# Reviewing a nanobody against a Burkholderia phage tail assembly chaperone

The target was a phage tail assembly chaperone from the Burkholderia cepacia complex, possibly a single domain of the full protein. The binder was a 122-residue nanobody.

Target sequence: MCEHATAAEKMLCGDFTHDAMVEVVLDLFPAAAHGRDFLVAHHIATDGEQSGDPFFMQWKLPDEQPDPLKLKALFEADRAKYVGRLARSFRDACLAWSDGKANVPSDAPESVKTRVSLWAIYRQALRDIPEQAGFPLNIKWPAIPDEFAAGT

Starting nanobody: EVQLQASGGGFVQPGGSLRLSCAASGSTGSINIIGWFRQAPGKEREFVSAISWGGDVYSYYADSVKGRFTISRDNSKNTVYLQMNSLRAEDTATYYCAPANESFGFSEEDYWGQGTQVTVSS

Structure prediction before any mutation:
Amino acid sequence: MCEHATAAEKMLCGDFTHDAMVEVVLDLFPAAAHGRDFLVAHHIATDGEQSGDPFFMQWKLPDEQPDPLKLKALFEADRAKYVGRLARSFRDACLAWSDGKANVPSDAPESVKTRVSLWAIYRQALRDIPEQAGFPLNIKWPAIPDEFAAGT
Amino acid sequence: EVQLQASGGGFVQPGGSLRLSCAASGSTGSINIIGWFRQAPGKEREFVSAISWGGDVYSYYADSVKGRFTISRDNSKNTVYLQMNSLRAEDTATYYCAPANESFGFSEEDYWGQGTQVTVSS
């Protein structure tokens, strides 16, 4: 689910998250797949955020299981690379979620056409995220178009 | 919302066996996985085993227990079992069970209750 700016900023703001650990593993083992060849899990605090470092639940590859501390060190040594991949994946999920919202029949009312134009602007801003000066460590995520006030 | 209660711990000699139970109650509909964790005095909590809740059965094991422990479930009793065989001194710990969602996020300690003590000693 694409819970836009705030969720993305928390997931991508530099902590060694579950998703970050998966990306480091895939860098070391490019043919592997999360869920098929290995499983990563994490604890959740009462506020719903990850608590502590992630860990392996399963490792099926013939290679020795990587040390999570070494994976964390690899992530920290190249944060921009991993955060950039995560940002692009999240951006692509937002594009997939919003697919079709910019499509409207030519005979639709003007209020519908105006709303569809806002979705097209939103989707273009998503595509342009990698061109931001702050990419990938300081991204300004576009707001979801809202025909009514935000939070309704 | 969901309550998990671990039980079945005890004292056992090395090489012995124990079966732990994790009974689920309350709002169990959001549970996708139930996991077992353990914590020995002065050590960090560590993952032991996990099993899918509902649907097809998938099970997961830490390397240190693979081949010795077997996780199972009984849906009619809303209960997960951990059969522990070939017990060793290093298996001595308090054992906890915790629910997780499909993102493999397990709740914090205060959702896991008091746990059940397993002591392996001659």
């Amino acid at each position: 689910m694409c819970e836009h700016a705030t969720a993305a900023e928390k997931m991508l703001c530099g902590d060694f998250t579950h998703d970050a650990m998966v990306e480091v593993v895939l860098d070391l083992f490019p043919a592997a797949a999360h869920g098929r060849d290995f499983l990563v899990a994490h604890h959740i605090a009462t506020d719903g955020e990850q608590s502590g470092d992630p860990f392996f639940m399963q490792w099926k590859l013939p290679d020795e299981q990587p040390d999570p501390l070494k994976l964390k060190a690899l992530f920290e040594a190249d944060r921009a690379k991993y955060v950039g991949r995560l940002a692009r994946s999240f951006r692509d999920a937002c594009l997939a979620w919003s697919d079709g919202k910019a499509n409207v029949p030519s005979d639709a009312p003007e209020s519908v056409k105006t709303r569809v134009s806002l979705w097209a602007i939103y989707r273009q801003a998503l595509r342009d995220i990698p061109e931001q000066a702050g990419f990938p460590l300081n991204i300004k995520w576009p707001a979801i178009p809202d025909e009514f006030a935000a939070g309704t | 919302e969901v309550q998990l209660q671990a039980s079945g711990g005890g004292f056992v000699q090395p090489g012995g066996s124990l079966r732990l139970s994790c009974a689920a109650s309350g709002s169990t509909g959001s549970i996708n996985i139930i996991g077992w964790f353990r914590q020995a005095p002065g050590k960090e909590r560590e993952f032991v085993s996990a099993i899918s809740w509902g649907g097809d059965v998938y099970s997961y094991y830490a390397d240190s227990v693979k081949g010795r422990f077997t996780i199972s479930r009984d849906n009619s009793k809303n209960t997960v079992y951990l059969q522990m065989n070939s017990l060793r001194a290093e298996d001595t710990a308090t054992y906890y069970c915790a629910p997780a969602n499909e993102s493999f996020g397990f709740s914090e300690e205060d959702y896991w209750g008091q746990g059940t003590q397993v002591t392996v000693s001659s």

Residues are numbered sequentially along each chain, without an antibody numbering scheme. Every structure here was computed, and every verdict on binding came from a predicted score for the interface, not from a measurement.

The site centered on the target's strand residues Leu39 to Ile44 and Phe55 to Gln58, with the loop between them. The nanobody's CDR3 ran along the first stretch, making backbone hydrogen bonds with target His42 and Ile44. From the framework, Phe37 met target His43 and Phe55, Phe47 met Phe55 and Met57, Tyr60 met Leu39, Met57 and Gln58, and Trp112 met His43.

Each step mutated the working design, meaning the highest-ranked nanobody up to that point, and was compared with it.

## 1. Ser103→Leu

Ser103, in CDR3, only grazed the target's His18 and His42. With leucine there, the design ranked far lower and was set aside.

No reliable binding pose emerged. A branched hydrocarbon may have suited this polar spot poorly, although such light contacts did not explain so large a drop.

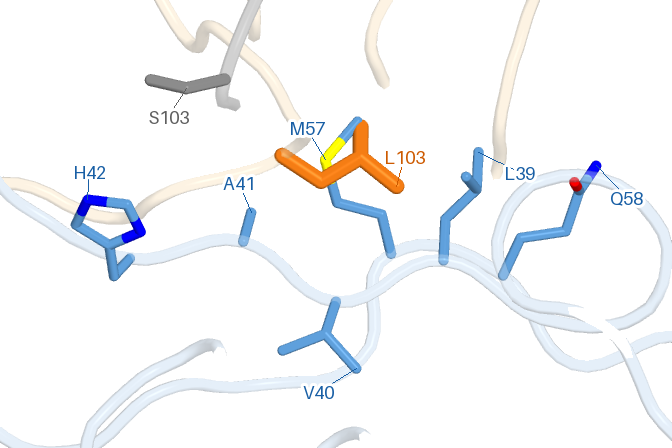
Ser103→Leu is overlaid on the earlier pose near target Leu39 to His42, Met57 and Gln58, with the old side chain gray, the new one orange and target residues blue. Only one of the repeated predictions is pictured each time, with dashes for its possible hydrogen bonds; the text goes by what most predictions agree on, which may be fewer bonds.

## 2. Gly105→Ala/Phe106→Ile/Tyr111→Asn

In CDR3, Gly105 brushed target His42 and Ile44, and Tyr111 rested on Thr46. Phe106 lay against Ala41 and Met57 while its backbone hydrogen-bonded to His42 and Ile44. The calculation strongly disfavored the combination, so the starting design stayed.

The variant could not be placed with confidence. Restricting a flexible glycine, removing a ring from the interface or losing the Thr46 contact could each have contributed.

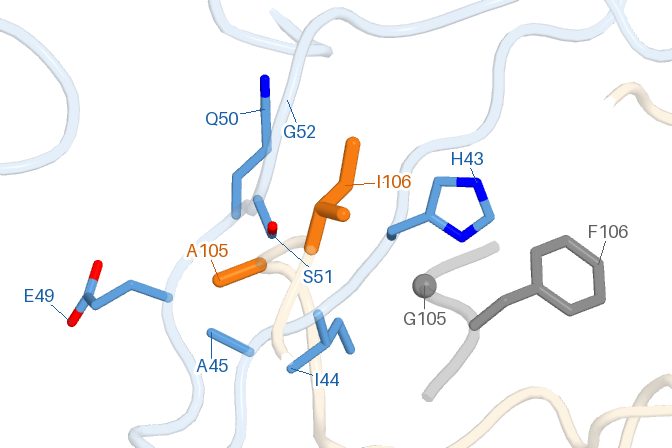
Phe106→Ile and Gly105→Ala are superimposed on the earlier pose beside target His43 to Ala45 and Glu49 to Gly52.

## 3. Phe106→Leu

This step changed only Phe106, the ring against target Ala41 and Met57. The result was far inferior by the score and was dropped.

No dependable pose was found. Leucine is also hydrophobic and offers the same backbone groups, so the likely loss was the broad, flat shape of the ring.

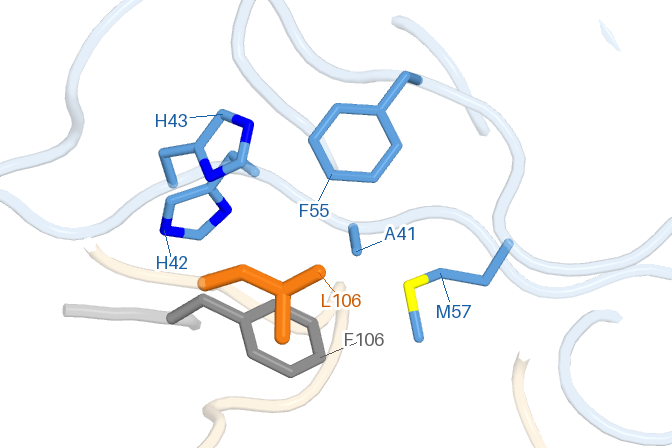
Phe106→Leu is shown with target Ala41, His42, His43, Phe55 and Met57.

## 4. Phe104→Trp

Phe104 of CDR3 covered target Leu39, Ala41 and Met57 and shared a backbone hydrogen bond with His42. The tryptophan variant ranked higher and became the working design.

Trp104 kept those contacts and added a further hydrogen bond to His42. The indole probably suited the patch because it offers a wider hydrophobic face and an NH donor that phenylalanine lacks. In this model, the binder's Phe106 also reached target Phe55, while Tyr111 no longer held a steady contact.

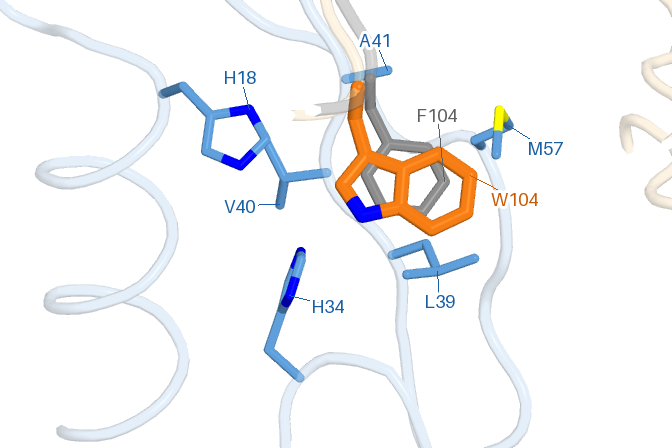
Phe104→Trp appears among target His18, His34, Leu39, Val40, Ala41 and Met57.

## 5. Phe106→Tyr/Ser107→Thr/Glu108→Ile

Phe106 now sat against target Ala41, Phe55 and Met57, and Ser107 skimmed Ile44. Glu108, next along CDR3, bonded to Ile44 through the backbone and also hydrogen-bonded to Ser51. Changing all three sent the design much lower in the ranking, and it was not kept.

The prediction gave no trustworthy pose. Tyrosine may have pushed a hydroxyl into a nonpolar space, and isoleucine has no polar side chain to offer Ser51, but the step did not separate these possibilities.

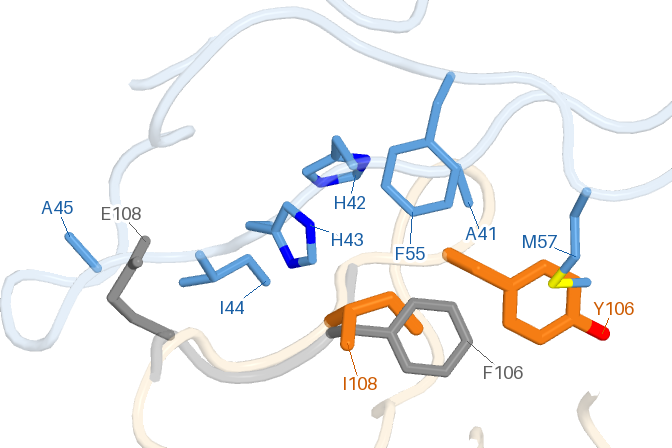
Phe106→Tyr and Glu108→Ile are laid onto the earlier pose with target Ala41 to Ala45, Phe55 and Met57.

## 6. Phe106→Leu/Ser107→Tyr/Tyr111→His

Of these CDR3 residues, Phe106 contacted target Ala41, Phe55 and Met57, Ser107 lightly touched Ile44, and Tyr111 had no stable partner. This set was heavily disfavored by the calculation, leaving the working design unchanged.

Its pose was uncertain. Leu106 had caused a comparable drop alone in step 3, so the result said little about the other two mutations.

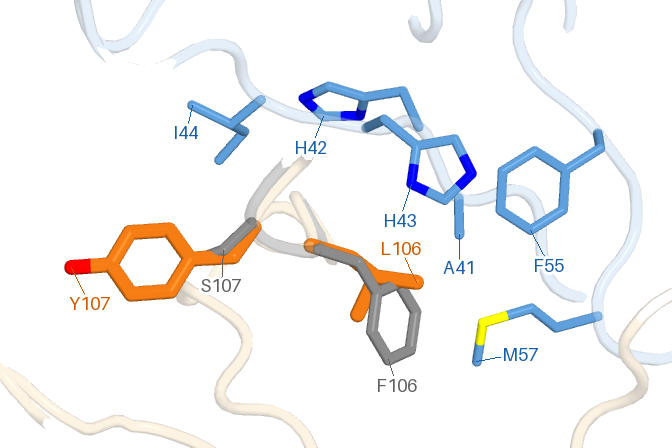
Phe106→Leu and Ser107→Tyr are drawn beside target Ala41 to Ile44, Phe55 and Met57.

## 7. Phe106→Leu

Leucine alone again replaced the ring against target Ala41, Phe55 and Met57, this time with Trp104 present in the binder. The variant ranked far below the working design and was discarded.

Once more there was no convincing pose. The larger ring at position 104 evidently could not make up for the one removed from 106.

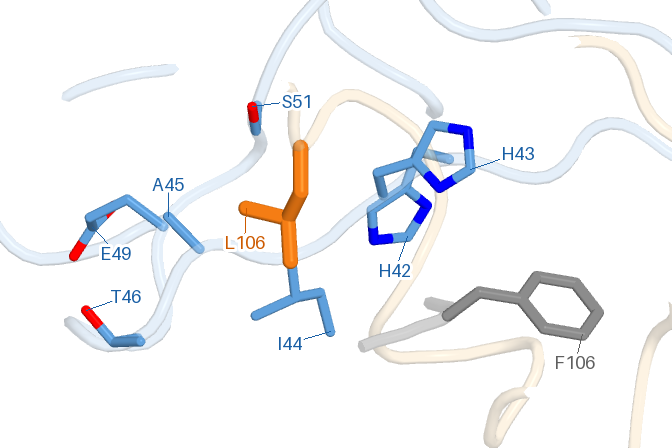
Phe106→Leu is overlaid on the earlier pose near target His42 to Thr46, Glu49 and Ser51.

## 8. Phe106→Met

Methionine, a flexible hydrophobic residue, took the place of Phe106 against target Ala41, Phe55 and Met57. By the score it was greatly inferior, and phenylalanine stayed.

The complex could not be modelled with confidence. Methionine can adapt to many cavities, so the result suggested that this one called for a rigid, flat side chain.

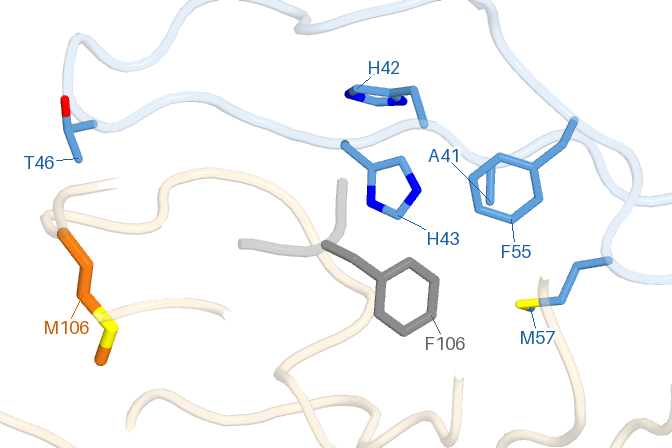
Phe106→Met is placed on the earlier pose with target Ala41 to His43, Thr46, Phe55 and Met57.

## 9. Ser103→Arg/Ser107→Tyr

Both CDR3 serines made only glancing contacts, Ser103 with target His18 and His42 and Ser107 with Ile44. The calculation favored the pair of mutations, and both entered the working design.

Tyr107 lay against Ile44, plausibly covering hydrophobic surface that serine was too small to reach. Arg103 still only grazed the histidines. Its acceptance suggested that size alone had not been the problem with leucine in step 1. Neither mutation could be credited separately.

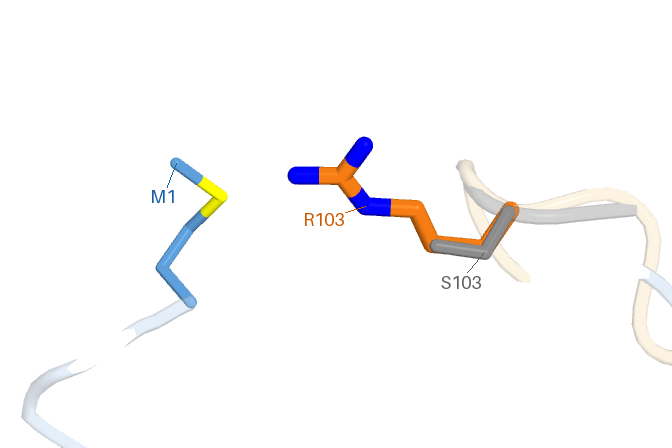
Ser103→Arg is shown with target Met1.

## 10. Phe106→Lys

In the updated design, Phe106 rested on target Ala41 and Met57, with its backbone bonded to His42 and Ile44. Lysine ranked much lower and was not adopted.

No credible pose remained. The mutation removed the ring and probably brought a charge into nonpolar surroundings, with no acidic partner among the old contacts.

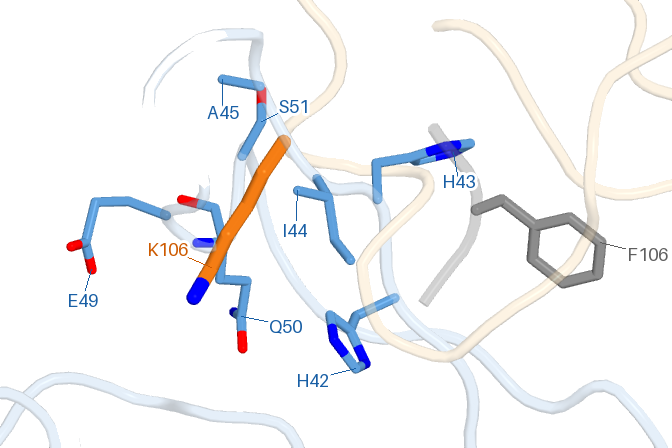
Phe106→Lys is superimposed on the earlier pose near target His42 to Ala45 and Glu49 to Ser51.

## 11. Glu102→Phe/Arg103→Ser/Trp104→Phe

Glu102 of CDR3 had no lasting target contact, and Arg103 brushed His18 and His42. Trp104 lay against His18, Leu39, Ala41 and Met57 and hydrogen-bonded to His42. The variant proved far inferior by the score, so none of these mutations was carried forward.

Here a pose survived. Phe104 kept the packing and the backbone pairing but lost the additional His42 bond, Ser103 grazed the same histidines, and Phe102 found no steady partner. These modest differences did not account for the size of the drop.

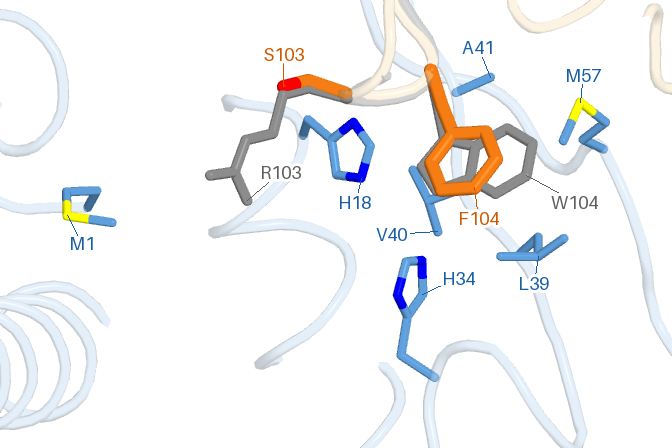
Trp104→Phe and Arg103→Ser appear with target Met1, His18, His34, Leu39 to Ala41 and Met57.

## 12. Val57→Ile/Ala100→Ser/Trp104→Phe

The binder's Val57 in CDR2 and Ala100 in CDR3 made no steady contact, whereas Trp104 covered the target patch around Leu39 and bonded to His42. The design ranked about level with the working design, which was retained.

Phe104 lost the His18 contact and the additional His42 bond, and the other new residues stayed clear of the target. Tryptophan thus appeared dispensable in this setting, unless the other mutations compensated. Its loss alone was unlikely to explain step 11.

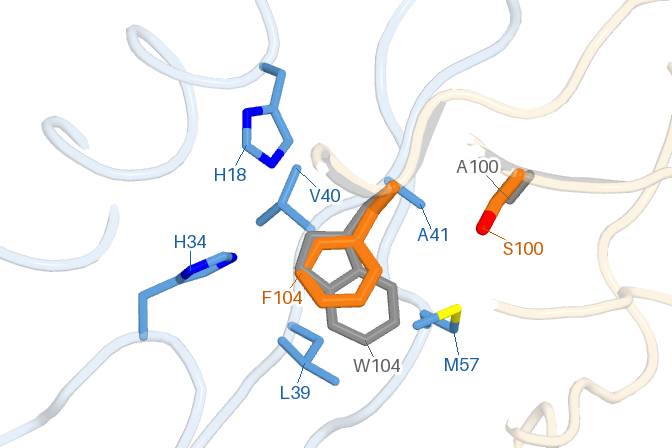
Trp104→Phe and Ala100→Ser are shown with target His18, His34, Leu39 to Ala41 and Met57.

## 13. Gly29→Phe/Trp104→Phe/Tyr107→Ser

Gly29, in CDR1, had no regular contact with the target. Trp104 occupied the patch around Leu39, and Tyr107 covered Ile44. The calculation disfavored this variant by a wide margin, and it was dropped.

Its placement was unreliable. Shrinking both aromatic residues may have weakened the predicted grip, but the starting design had held a pose with Phe104 and Ser107. A disturbance of CDR1 by the loss of glycine was therefore also possible.

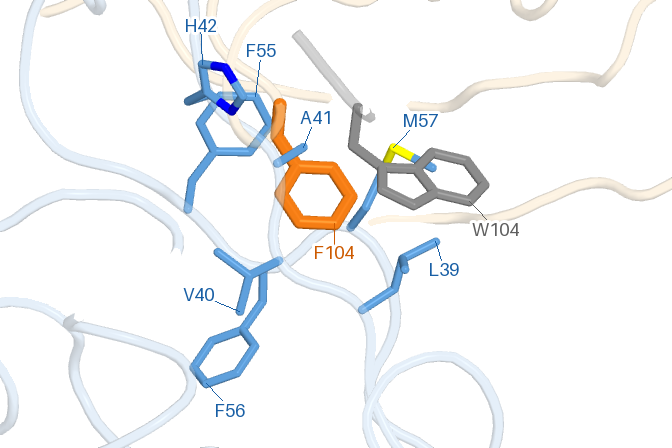
Trp104→Phe is laid onto the earlier pose beside target Leu39 to His42 and Phe55 to Met57.

## 14. Ala50→Ile/Tyr107→Lys

Ala50, in CDR2, just reached target Met57, while Tyr107 leaned on Ile44. Together the mutations ranked far lower, and the working design stood.

No pose was well supported. Isoleucine may have crowded Met57, already surrounded by the binder's aromatic residues, or lysine may have been a poor neighbor for Ile44.

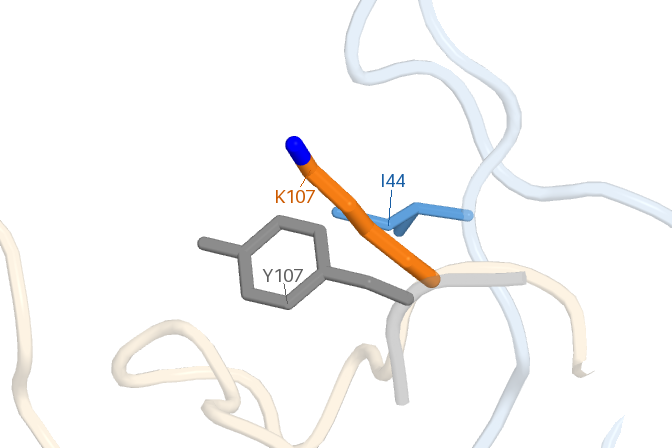
Tyr107→Lys is drawn next to target Ile44.

## 15. Ile33→Ala/Tyr58→Ile/Glu109→Ser

The binder's Ile33 in CDR1 and Tyr58 in CDR2 had no persistent contacts, and Glu109 in CDR3 only skimmed target Thr46. This variant was superior by the score and became the working design.

Ala33 and Ile58 remained out of steady contact, Ser109 still skimmed Thr46, and Trp104 no longer rested on target His18. The contacts at the mutated positions did not explain the gain. An indirect effect on loop shape was possible.

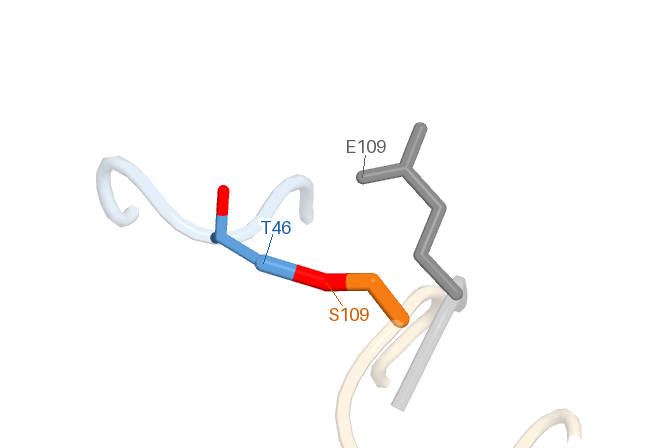
Glu109→Ser is shown beside target Thr46.

## The resulting design

The design from step 15 was the best overall, carrying Ile33→Ala/Tyr58→Ile/Ser103→Arg/Phe104→Trp/Ser107→Tyr/Glu109→Ser. It ranked far higher than the start, although its predicted interface was only moderately confident.

Final nanobody: EVQLQASGGGFVQPGGSLRLSCAASGSTGSINAIGWFRQAPGKEREFVSAISWGGDVISYYADSVKGRFTISRDNSKNTVYLQMNSLRAEDTATYYCAPANERWGFYESDYWGQGTQVTVSS

In this model, the binder's Arg103 formed a salt bridge with target Asp19, and Arg45 and Glu108 joined Phe37 and Trp112 against target His43.

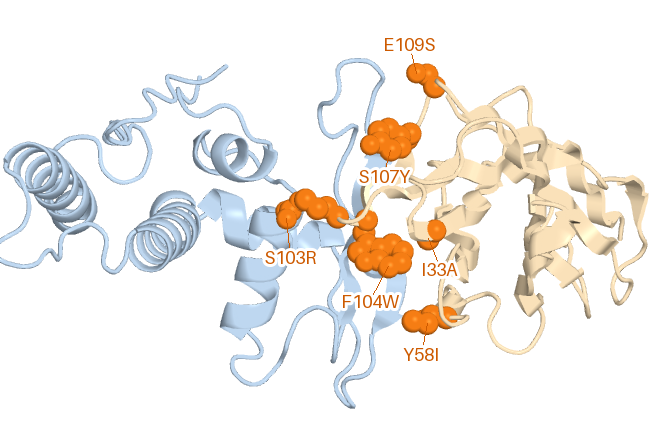
The whole final complex is shown with the target pale blue, the binder pale orange and the side chains that differ from the start as orange spheres.

## What the predictions favor at this site

The predictions favored a CDR3 whose backbone at positions 104, 106 and 108 paired with target His42 and Ile44, with aromatic side chains covering the adjoining hydrophobic surface. Phe106, against target Ala41, Phe55 and Met57, had the strongest support. Leucine, methionine and lysine each ranked far lower alone, as did isoleucine and tyrosine in combinations.

At position 104, over target Leu39, Ala41 and Met57, tryptophan was preferred in the only isolated comparison, though phenylalanine could serve. Arg103 near target Asp19 and Tyr107 on Ile44 were favored as a pair. Glu108 kept its hydrogen bond to target Ser51 and was never changed alone. The framework's Phe37, Phe47, Tyr60 and Trp112 supplied aromatic contacts in both the starting and final models, but were not mutated.

The calculations argued most clearly against replacing Phe106 or putting leucine at 103. Lys107 with Ile50, and Phe29 or Phe102 alongside reversions in CDR3, were also disfavored, though only as combinations.